Designing a minibinder against a Harpellales ribosomal protein/NADH dehydrogenase domain

The target is a ribosomal protein/NADH dehydrogenase domain-containing protein from the fungal order Harpellales, and the sequence here may be just one domain of it. The site spans helices, a strand and nearby loops, mixing hydrophobic and charged side chains.

Target sequence: MLSKYQQLVQGLESGFASIKLKDSVKALTLNICQQSRSHGARHFWRENLPQLYYMNPNVKFTVNNSKEKIKPSIELETNSGKKVLDITGLSSQDIVRKLSEN

Starting binder, 90 residues: SEEKEEEAFTISTQLVMLITQIGGGQMEMTEEDLKEYIEELVEELEADEAIGDKFYEIAKEYVEKYKEGSFDSVSDLLRELSEEIMKILQ

This is the structural model for those sequences.
Amino acid sequence: MLSKYQQLVQGLESGFASIKLKDSVKALTLNICQQSRSHGARHFWRENLPQLYYMNPNVKFTVNNSKEKIKPSIELETNSGKKVLDITGLSSQDIVRKLSEN
Amino acid sequence: SEEKEEEAFTISTQLVMLITQIGGGQMEMTEEDLKEYIEELVEELEADEAIGDKFYEIAKEYVEKYKEGSFDSVSDLLRELSEEIMKILQ
Repeated sequence: MLSKYQQLVQGLESGFASIKLKDSVKALTLNICQQSRSHGARHFWRENLPQLYYMNPNVKFTVNNSKEKIKPSIELETNSGKKVLDITGLSSQDIVRKLSEN
Repeated sequence: SEEKEEEAFTISTQLVMLITQIGGGQMEMTEEDLKEYIEELVEELEADEAIGDKFYEIAKEYVEKYKEGSFDSVSDLLRELSEEIMKILQ
């Protein structure tokens, strides 16, 4: 029987955002702003990115939380170059799905 | 209680990423930015301001511990932090 803590870790490892990024992905950068109307991107930062961080220990994660209003995006640094994903207006769930497609 | 254990674990997973990125020099973040993050977290959890202040202080403490190399792994950090957050929530 797993301890309560071990059960919680197991849940973290199997949750919605517990995905393995492709081996070619070396870094992920989340660009958001403090005054964002993109509530989904801020929810993604708090709720989903921690699972990704835990599940992808070889990926460098960076969050740029701008004071200036900016268009939210995710940048993926890969072996073949940089890919930029526009996440404007997406829910946190949609952001996870879009990320899993890349 | 089980509900508080789950809540403490959830809070801890959200803070671990922030602690390691600030402590590792990978995120340019002020004390104001850390406080903003924790205030948003506290609002979502419907916790009071005094609990938020304790989260802020423990997060700052763990940033310093991380810089000092006090943890063998993120998993060890998560376990220790979860115990501290649980104490705050009791």

All structures and outcomes here are computed rather than measured, and real binding may differ. Each candidate is made from, and compared with, the best design so far, called the parent.

1. Three binder mutations come together: phenylalanine 9 to isoleucine, leucine 18 to glycine and glutamine 21 to glutamate. In the first helix, Phe9 nestles among target Tyr5, Leu8, Val9 and Leu12, Leu18 grazes Trp45, and Gln21 hydrogen-bonds to the backbone of Phe61. The candidate ranks far worse, with no reliable bound structure. Reduced hydrophobic contact, a glycine-weakened helix or a lost hydrogen-bond donor could each be responsible.

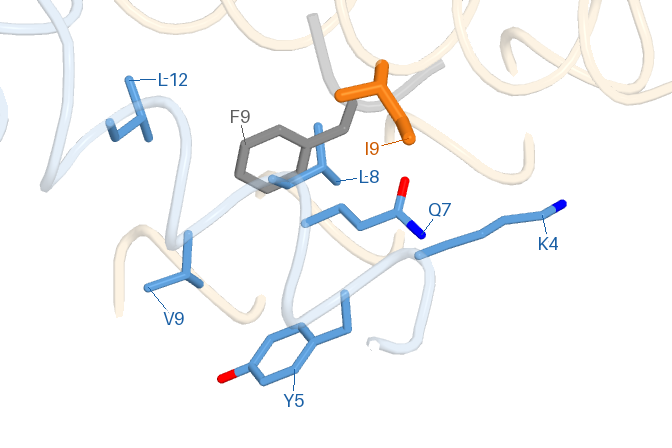
Phenylalanine 9 to isoleucine near target Tyr5, Leu8, Val9 and Leu12, with the old side chain gray, the new one orange and target residues blue. In every panel, a dashed line is a polar contact in that particular model; the description keeps to bonds found in a majority of the models.

2. Binder tyrosine 37, which lies against target Trp45 and Arg46 from the second helix, goes to leucine. The predicted effect is strongly negative, and the binder cannot be placed with confidence. Leucine is hydrophobic, but it probably cannot replace a flat ring beside tryptophan and arginine.

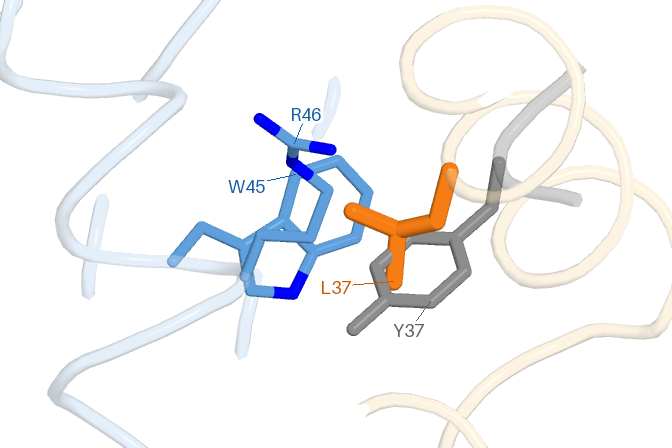
Tyrosine 37 to leucine, with target Trp45 and Arg46.

3. One turn along, the mutation is glutamate 40 to serine. Binder Glu40 forms salt bridges with target Arg42 and Arg46. Predicted affinity is much lower, and no dependable complex emerges. Serine is short and neutral, so it likely leaves these arginines without a central partner.

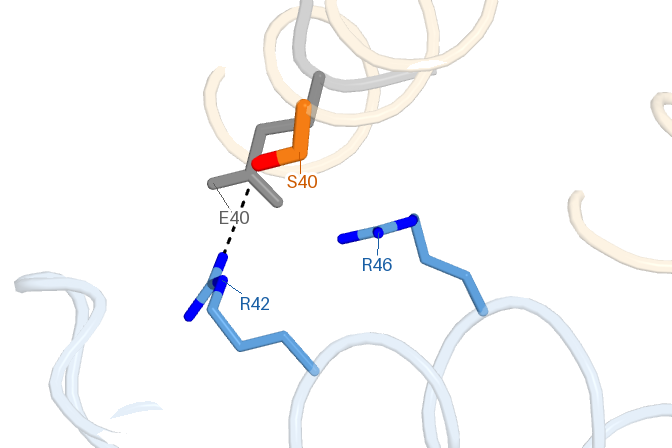
Glutamate 40 to serine, with target Arg42 and Arg46.

4. In the binder's first helix, glutamate 6 goes to tyrosine. Glu6 pairs with target Lys4 and touches Leu8. The candidate ranks about the same, so the parent stays. Tyr6 keeps the Leu8 contact but loses the salt bridge, while binder Glu2 loses touch with Lys4 and Ser75 with Tyr54. The salt bridge seems dispensable, or the ring compensates for it.

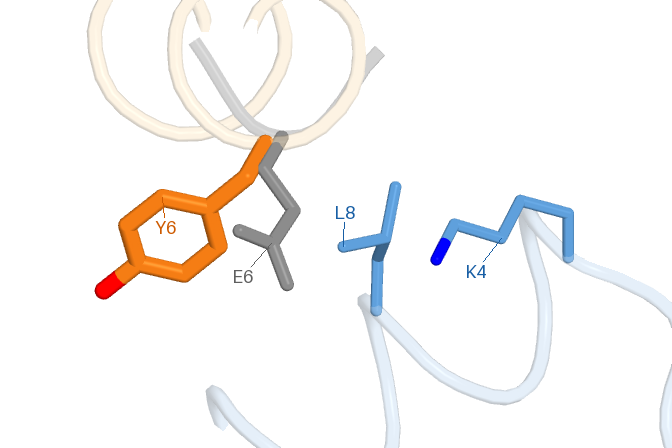
Glutamate 6 to tyrosine, with target Lys4 and Leu8.

5. Binder tyrosine 37, still against target Trp45 and Arg46, now goes to phenylalanine. The candidate is predicted to bind more tightly and becomes the parent. Phe37 touches the same residues. Taken with leucine's result, this suggests that the ring matters, while the hydroxyl may cost something to bury.

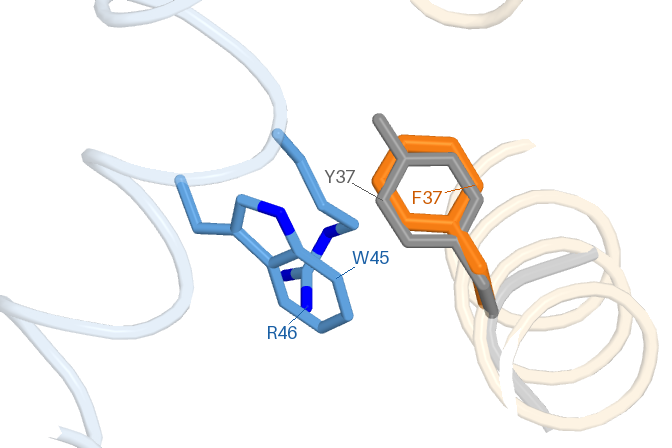
Tyrosine 37 to phenylalanine, with target Trp45 and Arg46.

6. Threonine 20 to alanine alters a residue in the binder's first helix that hydrogen-bonds to target Tyr53. The predicted effect is negative. Ala20 still touches Tyr53, and binder Gln26 and Val74 gain contacts with Lys60 and Tyr53, though Met29 loses Val63. The missing hydrogen bond is the likeliest cost.

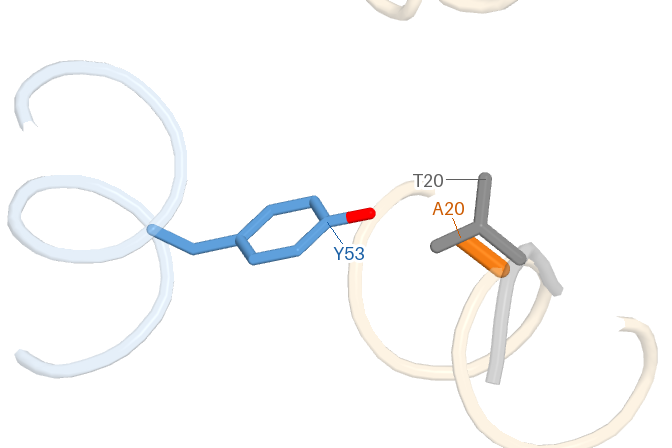
Threonine 20 to alanine, with target Tyr53.

7. At the start of the binder's first helix, glutamate 2 goes to lysine. Glu2 rests against target Lys4. This candidate ranks far worse and has no trustworthy binding arrangement. Repulsion between the lysines is plausible, although the parent's modest contact hardly explains so large a drop.

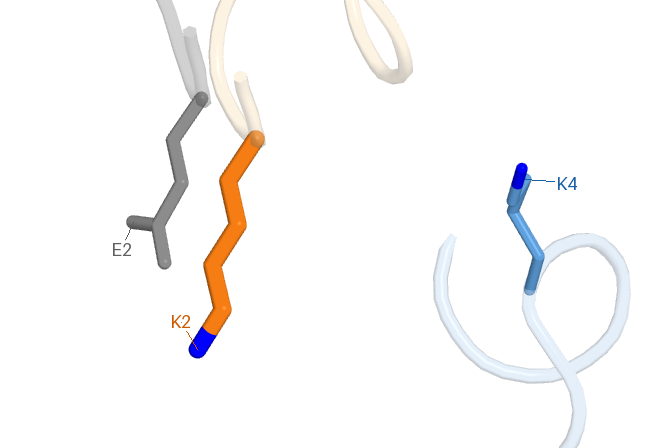
Glutamate 2 to lysine, with target Lys4.

8. Next is glutamate 36 to serine, in the binder's second helix. Glu36 touches target Gln34, forms a salt bridge with Arg42 and hydrogen-bonds to Asn65. Predicted affinity is lower. Ser36 makes no lasting contact with the target, presumably because it lacks both the reach and the charge.

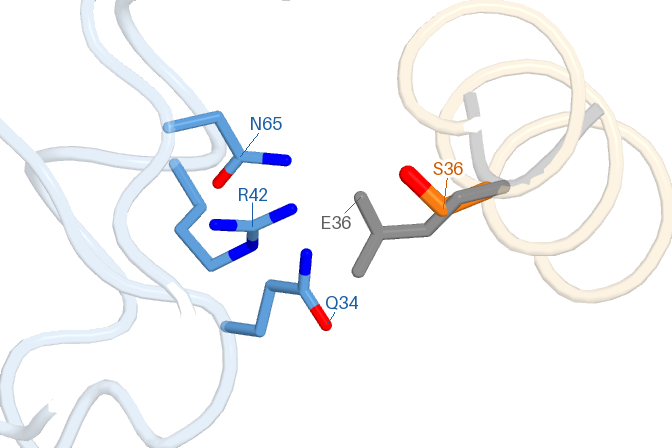
Glutamate 36 to serine, with target Gln34, Arg42 and Asn65.

9. This candidate combines glutamine 14 to arginine, leucine 34 to valine and arginine 79 to glutamate. Binder Gln14 touches target Arg46, and Leu34 has no steady target contact. Arg79, in the fourth helix, lies against Tyr5 and makes a backbone hydrogen bond with it. The predicted effect is strongly negative, leaving the complex uncertain. Valine may weaken the second helix, or glutamate may upset the Tyr5 contact, but no mutation can be singled out.

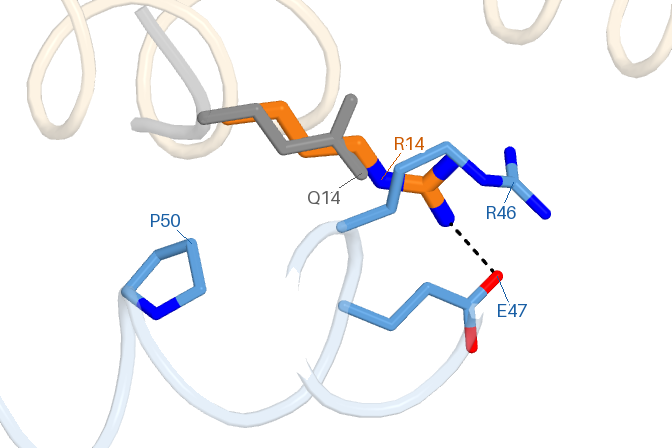
Glutamine 14 to arginine, with target Arg46, Glu47 and Pro50.

10. Binder methionine 17, fitted against target Leu49 and Tyr53 from the first helix, goes to tyrosine. The candidate is predicted to bind far more weakly, without a credible docked structure. A bulky, rigid ring probably cannot occupy the space that flexible methionine fills.

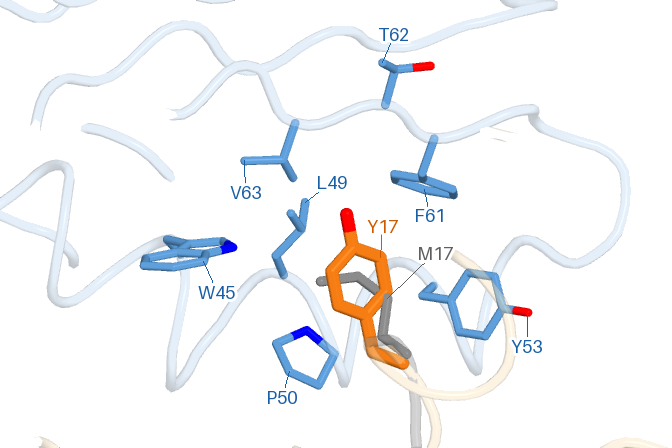
Methionine 17 to tyrosine, with target Trp45, Leu49, Pro50, Tyr53 and the strand from Phe61 to Val63.

11. Glutamine 14 to arginine returns, now with serine 75 to alanine and methionine 86 to glycine. Binder Gln14 touches target Arg46; in the fourth helix, Ser75 hydrogen-bonds to Tyr54 and Met86 has no steady target contact. The candidate ranks better, and all three mutations carry forward. Arg14 reaches across Arg46, Glu47 and Pro50, Ala75 only brushes Tyr5, and Gly86 stays clear of the target. Arginine's wider coverage may help, but the credit cannot be divided. Its presence here suggests that it was not, by itself, the problem in candidate 9.

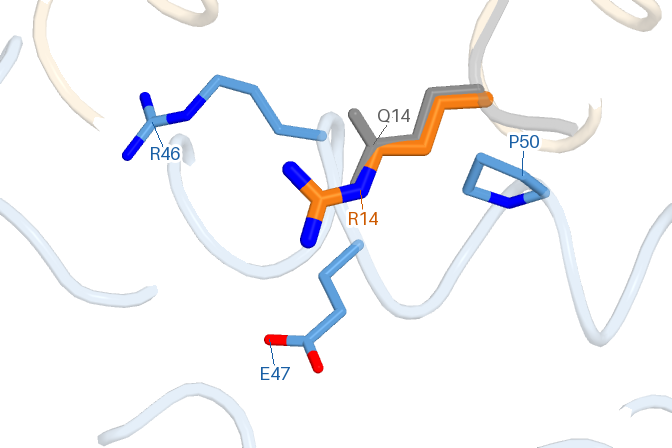
Glutamine 14 to arginine, with target Arg46, Glu47 and Pro50.

12. Aspartate 33 to asparagine changes a residue in the binder's second helix that hydrogen-bonds to target Asn65. Predicted affinity is much lower, and the binder's placement becomes unreliable. Asparagine has a similar size and can also hydrogen-bond, so the negative charge may be what counts, though the lone contact does not explain the size of the loss.

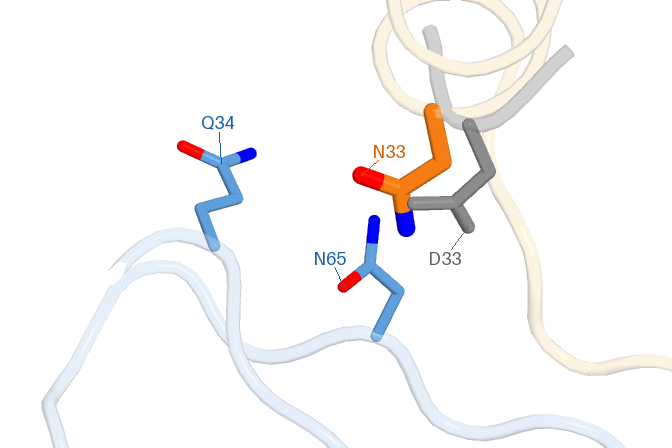
Aspartate 33 to asparagine, with target Gln34 and Asn65.

13. In the binder's first helix, threonine 13 goes to leucine. Thr13 sits against target Leu12. The predicted effect is positive, making this the new parent. Leu13 spans Leu12 and Tyr54. Elsewhere, binder Arg14 gains a hydrogen bond to the Arg46 backbone, Val16 meets Tyr53 and Glu5 meets Lys4. Leucine likely fills this hydrophobic patch more fully, and it also suits a helix better than threonine does.

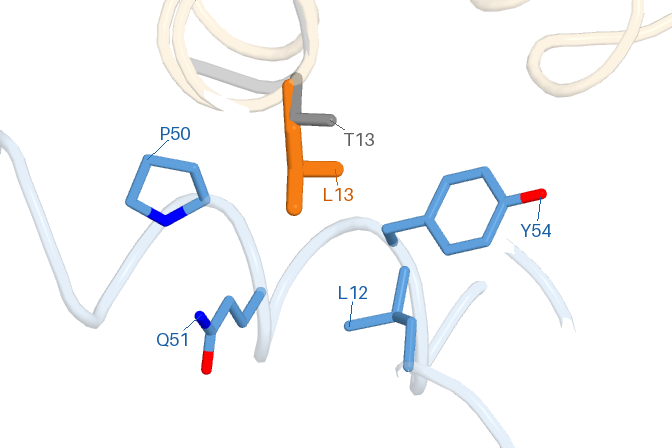
Threonine 13 to leucine, with target Leu12, Pro50, Gln51 and Tyr54.

14. Binder glutamate 44, which forms a salt bridge from the second helix to target Arg46, goes to aspartate. Predicted affinity is essentially unchanged, and the parent is kept. Asp44 preserves the bridge but sits near the like-charged Glu47, and binder Arg14 loses its backbone hydrogen bond. Either acid appears able to serve here.

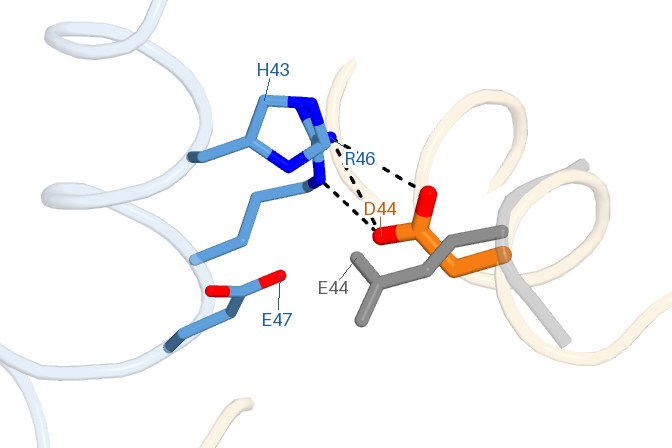
Glutamate 44 to aspartate, with target His43, Arg46 and Glu47.

15. Binder phenylalanine 37, lying against target Trp45 and Arg46, goes to glutamate. The candidate ranks far worse. Glu37 still touches Trp45 and forms a salt bridge with Arg46. Binder Leu13 gains contact with Pro50, but Arg14 loses Glu47, Pro50 and its backbone hydrogen bond. The new ion pair seems a poor substitute for an aromatic ring.

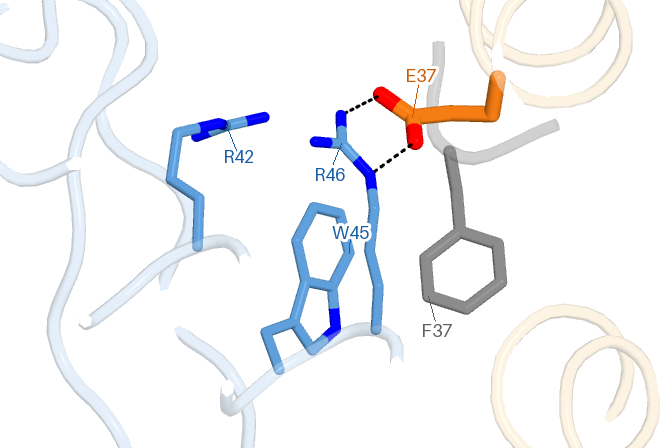
Phenylalanine 37 to glutamate, with target Arg42, Trp45 and Arg46.

16. In the binder's fourth helix, serine 82 goes to lysine. Ser82 is tucked against target Tyr5. The candidate is predicted to bind much more weakly. Lys82 scarcely meets Tyr5, and binder Arg14, Val16 and Glu28 lose contact with Pro50, Tyr53 and Thr62, respectively. The long, charged side chain may fit poorly and shift the binder.

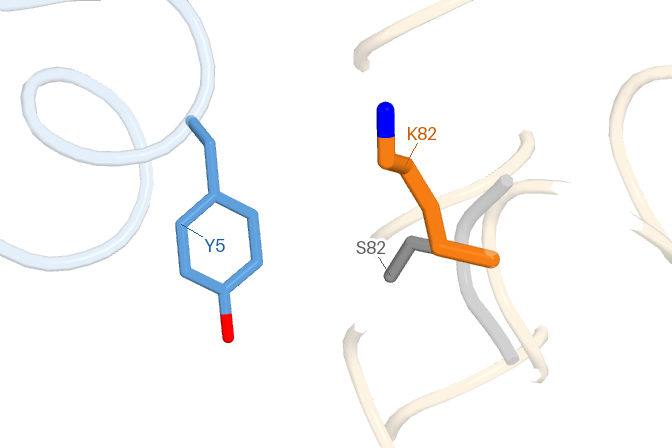
Serine 82 to lysine, with target Tyr5.

The best design overall is candidate 13, which ranks far better than the start and has a confidently predicted interface. It carries threonine 13 to leucine, glutamine 14 to arginine, tyrosine 37 to phenylalanine, serine 75 to alanine and methionine 86 to glycine.

Final binder: SEEKEEEAFTISLRLVMLITQIGGGQMEMTEEDLKEFIEELVEELEADEAIGDKFYEIAKEYVEKYKEGSFDSVADLLRELSEEIGKILQ

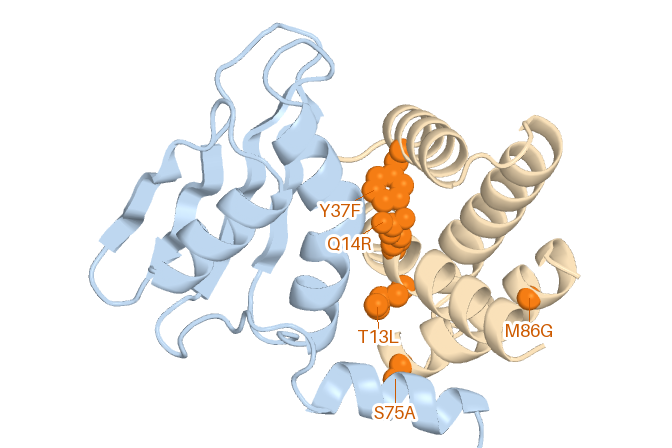
The whole final complex, with the target pale blue, the binder pale orange and side chains that differ from the start as orange spheres.

For this target, the predictions favor a hydrophobic first helix beside an acidic second helix. In the first, binder Leu13 covers target Leu12 and Tyr54, flexible Met17 fits Leu49 and Tyr53, and Thr20 offers Tyr53 a hydrogen bond. Phe9 and Arg14 also make broad contacts, though neither is tested alone.

In the second helix, the predictions favor an aromatic ring at binder position 37, preferably phenylalanine, against target Trp45 and Arg46. Around it they favor acids at binder positions 33, 36 and 40, facing target Asn65, Arg42 and Arg46. Binder position 44 accepts either acid, and position 6 tolerates tyrosine. The changes to avoid, by these predictions, are neutralizing Asp33, Glu36 or Glu40, removing the ring at 37 or the hydroxyl at 20, putting a bulky ring at 17, and placing lysine at 2 or 82.